# A nanobody against a GIY-YIG domain-containing protein

The target, a GIY-YIG domain-containing protein: MTACVYILASRPHGAIYIGCTADLRRRVAQHRAGAVKAHTRIYGIHTLVWFETHGDLAEARLRERRLKRWRRRWKDALIGEHNPHWQDITAFIPD

The starting nanobody, numbered sequentially rather than by an antibody scheme: DVQLVESGGGLVQAGGSLGLSCAASGTISTMYIEGWYRQAPGKQREMVATSNNIGFYSYADSAKGRFTISRDNAKNTVYLQMNSLKPEDTAVYYCNYKVYDGGQPIDEYWGQGTQVTVSS

In silico complex, binder last:
Amino acid sequence: MTACVYILASRPHGAIYIGCTADLRRRVAQHRAGAVKAHTRIYGIHTLVWFETHGDLAEARLRERRLKRWRRRWKDALIGEHNPHWQDITAFIPD
Amino acid sequence: DVQLVESGGGLVQAGGSLGLSCAASGTISTMYIEGWYRQAPGKQREMVATSNNIGFYSYADSAKGRFTISRDNAKNTVYLQMNSLKPEDTAVYYCNYKVYDGGQPIDEYWGQGTQVTVSS
């Protein structure tokens, strides 16, 4: 079981949401079904555009808190490093 | 168009090691998943190891701890180091390259395959 910090987006360079989870595939599916977080459901923030794996959930939660404090341009640079067009990368989640 | 050329297969005794390589040429995408699959006689082709452009790796349970995928970006070559080989690893090994756009696979390329035979 691999903990993740992740970023969802409504569209390229659009609204973003930062979260963490112990099961990224399931969490992304929950967001898309509107089953969690009213904000992402209301604003259509469903596309997985970035994630990072961590050894345990405590590390992921710490990273999540730090990222939420970042300036938006720094978050955009993080996403753009390997995903410059903000494509859905759900297929890229390791098994 | 992408062309894939595999090398490194052969015959090896159980417990031995082999290194496979797959050189890619042609138009290389920015969003891709690449790796190694294998097919034993009478079985379906199965994933062995993959890597992608964002830096993540996946391994089949049968390969974990014994096989290592790696990449040389300058040579556009992906490698599979296989250690502690077992007779059940006997198969034709195929290099694979999948191109993604908009989160969907749009093209897929396969090498011709290289035989790996592990004797007991």

Every structure and every change in binding here is computed, not measured.

## The hydrophobic residues of CDR2

Binding is evaluated for I54→S, which is predicted to hurt it badly. In the starting design, I54 of CDR2 nestles against target F51, H82 and F92. With serine there, the nanobody has no reliable placement on the target, probably because a small polar side chain cannot cover those rings. The starting design remains the running best.

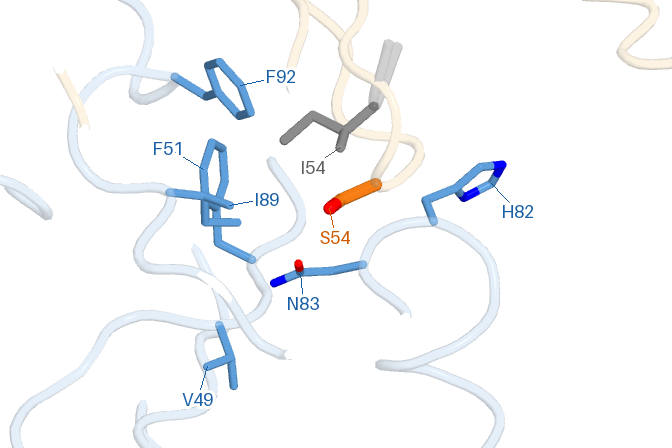
Binder I54→S near target F51, H82 and F92, with the old side chain gray, the new one orange and target residues blue. Throughout, dashed lines are the polar contacts of just the one model drawn; the text goes by what most predictions agree on, which may be fewer bonds.

For the F56→I variant, the modelled result is near parity with the running best, and the swap is not kept. Binder F56, also in CDR2, lies against target F51, T53 and P94. Isoleucine gives up T53 but holds the other two, so an aliphatic group seems able to do most of the phenyl ring's work.

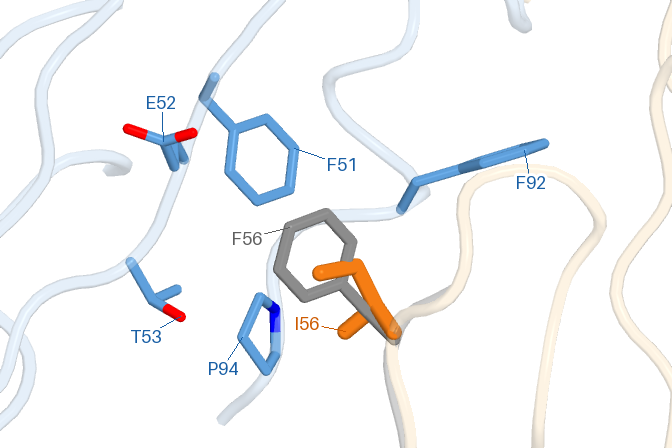
Binder F56→I beside target F51, T53 and P94.

## The loops facing the target's C-terminal stretch

The Y32→W/S58→K/Y100→R mutant is expected to bind less avidly than the running best. Binder Y32 in CDR1 only grazes target F92, and S58 in CDR2 only grazes target P94 and D95, whereas Y100 in CDR3 rests on target A91 and F92. The mutant does not dock convincingly. Trading that packed ring for a charge is a plausible cause, but the three swaps cannot be separated.

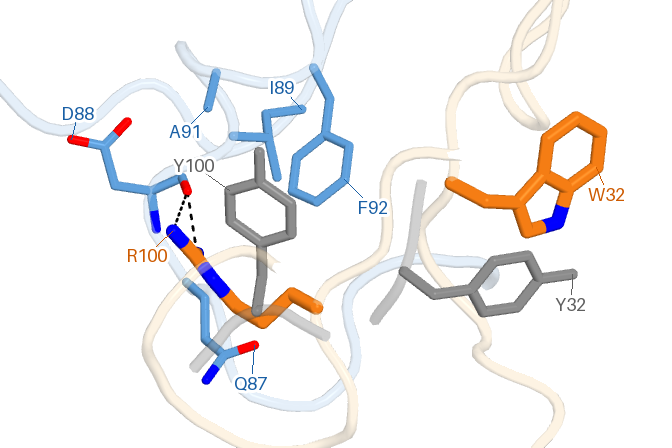
Binder Y100→R and Y32→W, with target Q87, A91 and F92.

The G103→L variant is predicted to show weaker binding than the running best. G103 in CDR3 brushes target Q87 and D88, and with leucine the model finds no dependable binding mode. There may be too little room for a bulky hydrophobe, or the loop may need a shape that leucine disfavors.

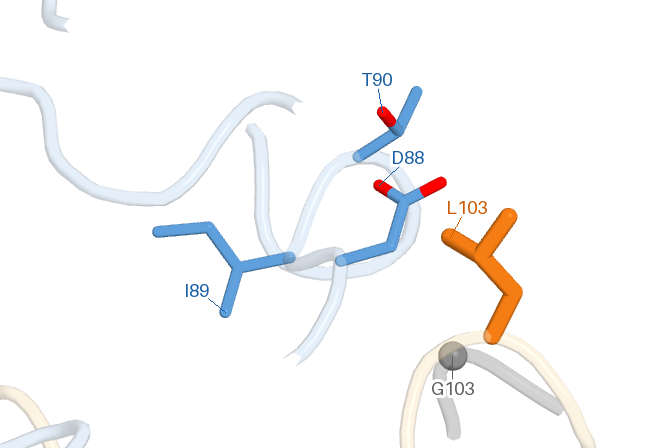
Binder G103→L, laid onto the earlier design's pose, near target D88, I89 and T90.

Against the target, the N53→T/F56→M/Y100→S form is predicted to perform worse than the running best. Binder N53 in CDR2 normally hydrogen-bonds to the backbone of target H82, while binder F56 and Y100 provide aromatic packing. The variant's placement is too uncertain to read new contacts. Removing two rings at once could well be costly, though no single swap can be blamed.

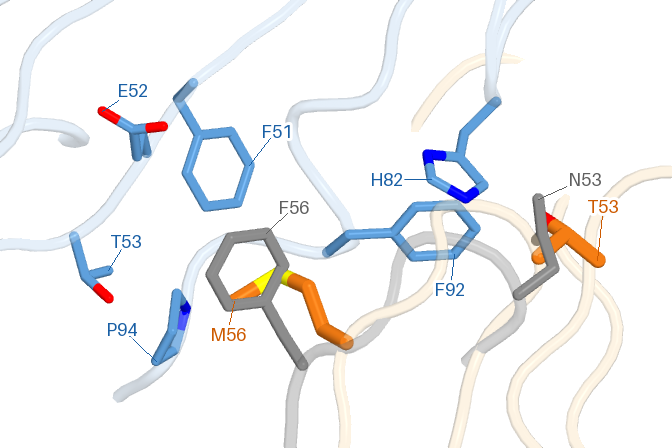
Binder F56→M and N53→T, with target F51, T53, H82 and P94.

Binding is next computed for Y32→W/N52→Y/Y57→F, which weakens it relative to the running best. Binder N52 in CDR2 sits against target F92, while binder Y32 and Y57 merely skim target F92 and P94, respectively. No trustworthy complex emerges after the swaps. Larger side chains may crowd target F92, but that is a guess.

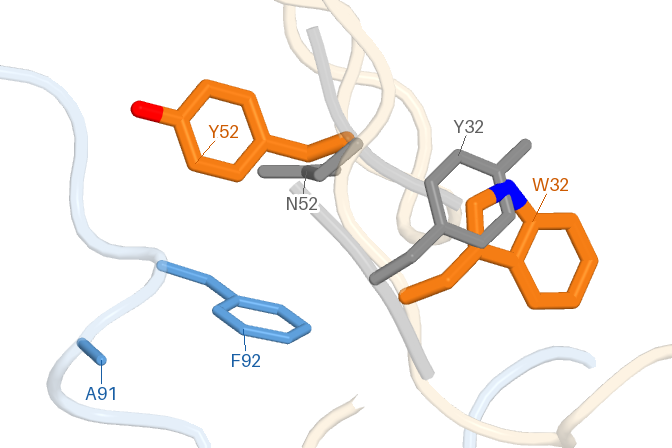
Binder N52→Y and Y32→W near target A91 and F92.

## The target strand around T53

For the F56→Y variant, the predicted result is a gain in binding, and it becomes the running best. Tyrosine preserves the packing against target F51, T53 and P94 and adds a hydrogen bond to the T53 backbone, the likely source of the gain. Its hydroxyl offers a polar anchor without sacrificing the ring.

The neighbors adjust too. Binder I33 in CDR1 reaches target A91, binder D101 hydrogen-bonds to target Q87, and binder I54 exchanges target F51 and H82 for I89.

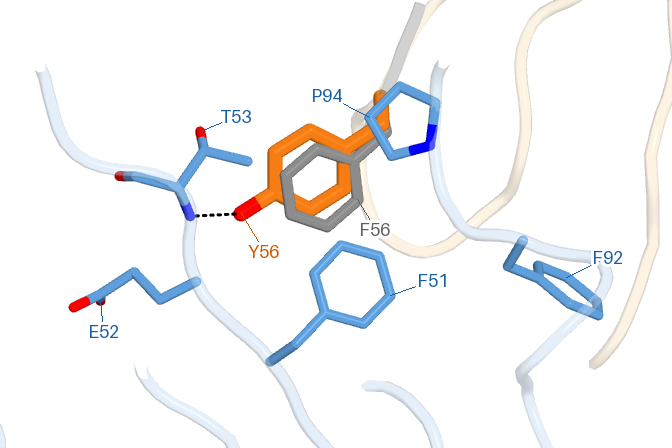
Binder F56→Y beside target F51, T53 and P94.

## Around target Q87 and F92

The D101→W mutant is expected to bind about as well as the running best, and it is set aside. This CDR3 position loses its hydrogen bond to target Q87, and the indole leans on target H85 and Q87 instead. Binder I54 also shifts from target I89 back to F51 and H82. The new packing apparently just offsets what is lost.

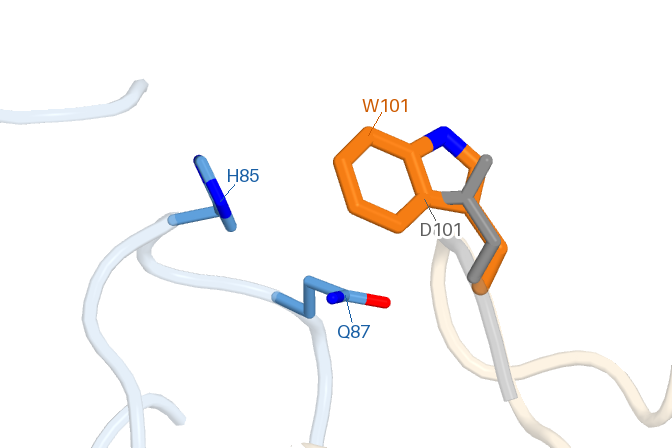
Binder D101→W with target H85 and Q87.

The Y32→F/N52→D/D101→Y variant is expected to show far weaker binding than the running best. Before the swaps, binder N52 both touches target F92 and hydrogen-bonds to its backbone, binder D101 bonds to target Q87, and binder Y32 is peripheral. Afterwards the complex cannot be placed with confidence. Aspartate lacks asparagine's donor group and puts a charge beside an aromatic ring, which makes N52→D a suspect, though an unproven one.

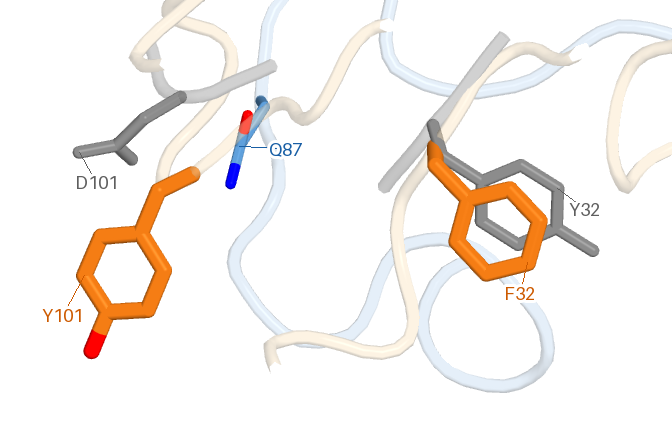
Binder D101→Y and Y32→F, laid onto the earlier design's pose, with target Q87.

## Around target H82 and F92

The I54→S form, now made alongside Y56, is again predicted to perform far worse than the running best. Here the isoleucine lies against target I89 and F92, and serine once more leaves no credible docking. The same result in two backgrounds argues that hydrophobic bulk at this position is central to the interface.

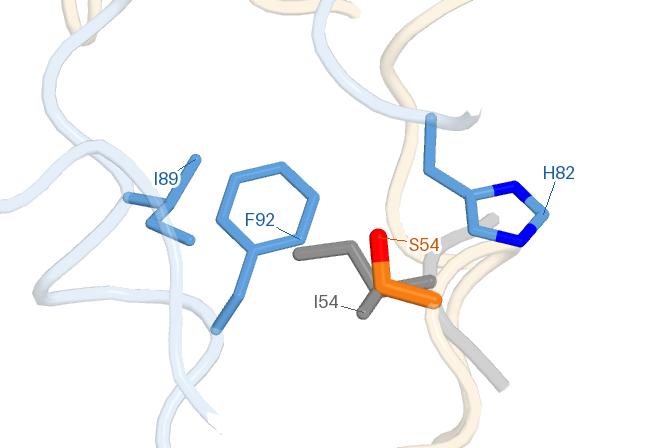
Binder I54→S, laid onto the earlier design's pose, near target H82, I89 and F92.

Binding is evaluated for N53→S, which is predicted to help, so the swap joins Y56 in the running best. The asparagine's hydrogen bonds to target H82 disappear, and serine makes only glancing contact with target H82 and F92. Binder I54 leaves target I89 and regains F51 and H82, while binder M31 in CDR1 loses target N83. The contacts do not readily explain a gain, though a smaller neighbor may let I54 seat better.

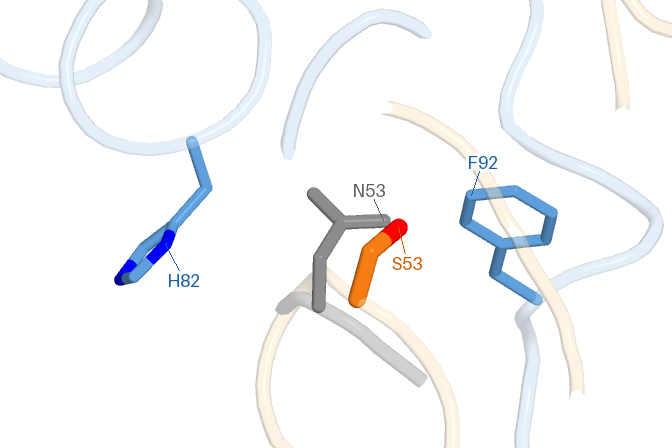
Binder N53→S beside target H82 and F92.

## CDR1 and CDR3 along target Q87 to F92

For the M31→L/N52→T/G102→N variant, the computed result is a loss of binding relative to the running best. Leucine extends binder position 31 from target F92 onto Q87 and I89, and binder N102 keeps the backbone hydrogen bond that glycine makes to target Q87. Binder T52, however, loses the bond to the target F92 backbone and most of its contact with that residue.

Hydrogen bonds from binder S58 to the target D95 backbone and from binder D101 to target Q87 also go. Position 52 looks the likeliest cause, but it is not tested alone.

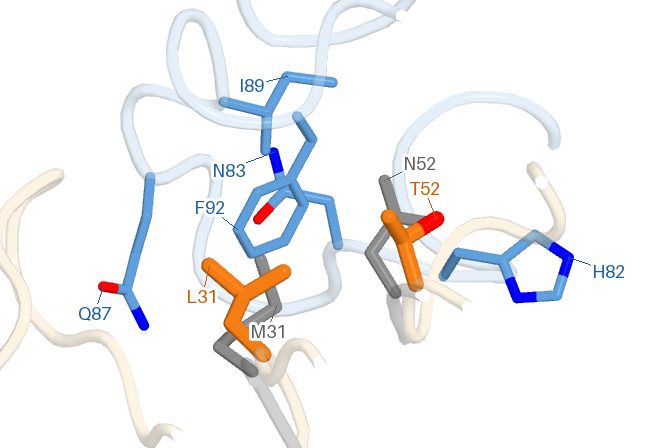
Binder M31→L and N52→T, with target Q87, I89 and F92.

The D101→W/G102→N/G103→S mutant is predicted to bind more avidly than the running best, and all three swaps are carried forward. Binder W101 packs against target Q87 in place of a hydrogen bond. Binder N102 retains its backbone bond to target Q87, lies against Q87 and D88, and bonds to the D88 backbone.

Where glycine hardly reaches the target, binder S103 now pairs backbone to backbone with target D88, hydrogen-bonds to its side chain and to the backbones of target D88, T90 and A91, and tucks against D88 and A91. Binder M31 regains target N83, while binder S58 loses its bond to target D95. Since D101→W alone was roughly neutral, the polar network at 102 and 103 probably supplies the gain, with serine perhaps fitting where leucine could not.

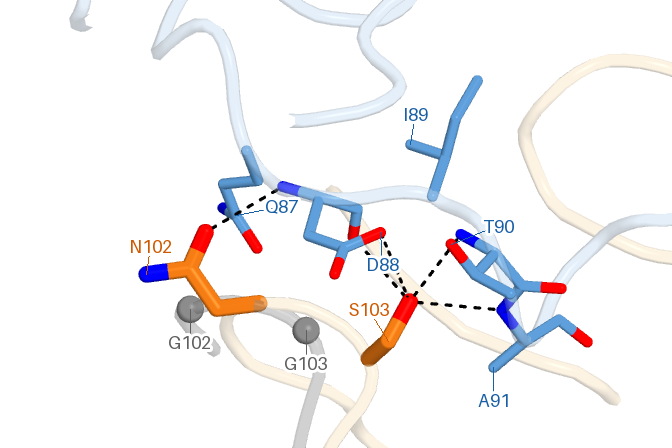
Binder G103→S and G102→N along target Q87, D88, T90 and A91.

## The surface around target F51, F92 and P94

The Y56→L/Y57→N/Y100→L variant is expected to show weaker binding than the running best. Binder L56 still meets target F51 and P94 but loses both packing and hydrogen bonding at T53. Binder N57 gives up a faint touch on target P94, and binder L100 only skims target Q87, A91 and F92.

The bonds from binder N52 to the target F92 backbone and from binder S103 to the target D88 side chain vanish as well. Leucine seems to lack tyrosine's reach, though the cost cannot be divided among the swaps.

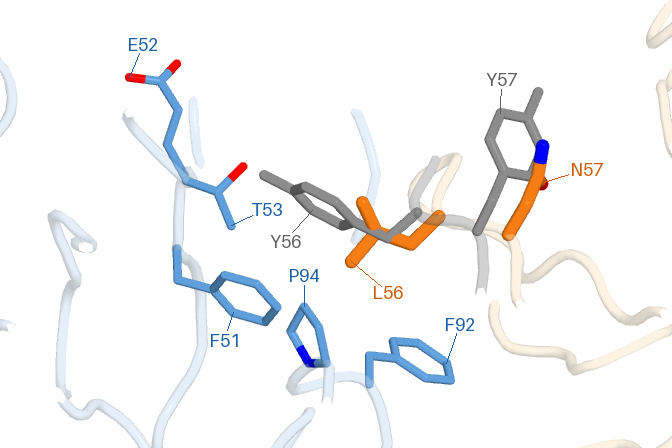
Binder Y56→L and Y57→N, with target F51, T53 and P94.

Against the target, the M31→L form is modelled as roughly on a par with the running best, so methionine stays. Leucine keeps target F92 and trades N83 for Q87 and I89, and binder T30 picks up target P84. Either hydrophobe seems to serve, which suggests that this swap was not the problem when it accompanied N52→T.

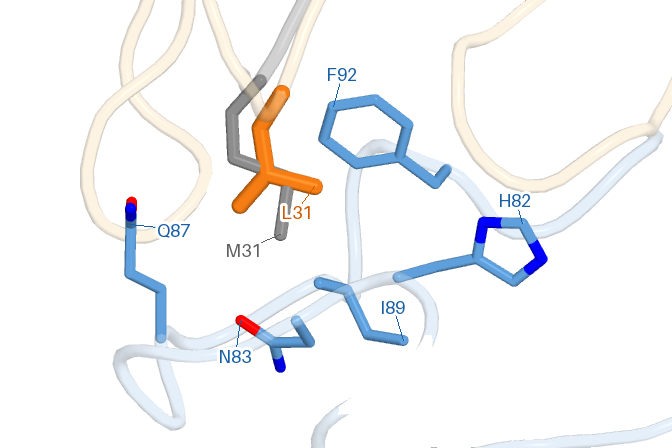
Binder M31→L among target N83, Q87, I89 and F92.

Binding is computed for S53→H, which hurts it relative to the running best. Histidine presses against target H82 and F92, which serine only brushes, so added contact is not enough in itself. Serine also outperforms asparagine here, and I read this as a position that prefers a small side chain.

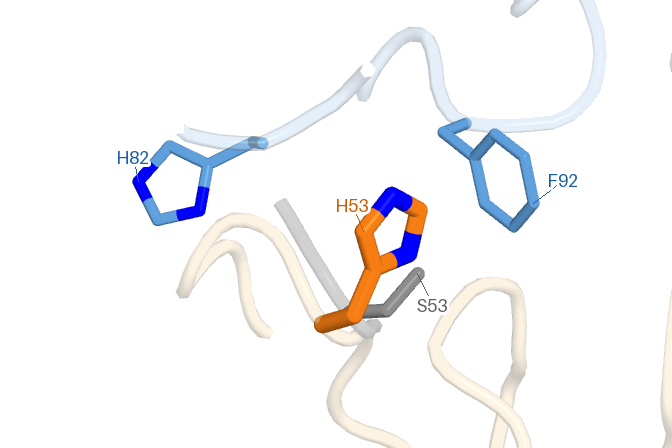
Binder S53→H beside target H82 and F92.

For the Y56→N variant, the predicted result is a loss of binding relative to the running best. Asparagine retains only target P94, giving up the packing against F51 and T53 and the bond to the T53 backbone. It is probably too short and too polar to span this patch as tyrosine does.

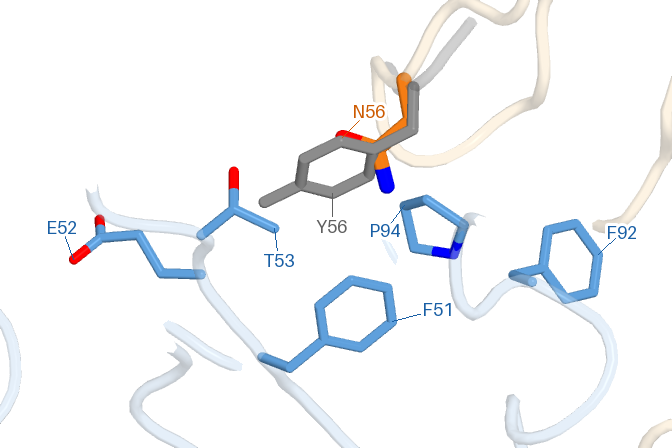
Binder Y56→N with target F51, T53 and P94.

## The whole interface

The best design overall carries N53→S/F56→Y/D101→W/G102→N/G103→S. It is predicted to bind far better than the starting nanobody, although confidence in its modelled interface is only moderate.

Its sequence: DVQLVESGGGLVQAGGSLGLSCAASGTISTMYIEGWYRQAPGKQREMVATSNSIGYYSYADSAKGRFTISRDNAKNTVYLQMNSLKPEDTAVYYCNYKVYWNSQPIDEYWGQGTQVTVSS

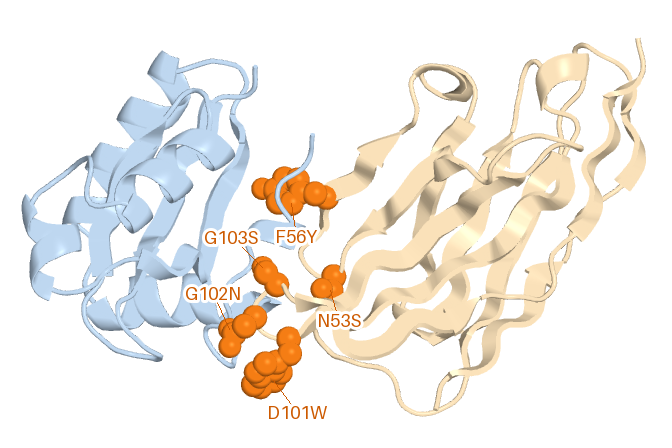
The final complex, with the target pale blue, the binder pale orange and side chains that differ from the start as orange spheres.

The predictions favor a binder that surrounds target F92, here with M31, I33, N52, I54 and Y100. The clearest requirement is hydrophobic bulk at binder position 54, next to a small residue at 53. Position 31 accepts methionine or leucine. Position 56 needs a sizeable nonpolar surface for target F51 and P94, and tyrosine does best of those tried, apparently because it also bonds to the target T53 backbone. Binder N52 and Y100 look worth keeping, though they were changed only in combination with other swaps.

In CDR3, the models favor compact hydrogen-bonding side chains, asparagine at 102 together with serine at 103, facing target Q87 to A91. Binder position 101 tolerates aspartate or tryptophan. The predictions argue against serine at 54, histidine at 53, a short polar residue at 56 and a bulky hydrophobe at 103.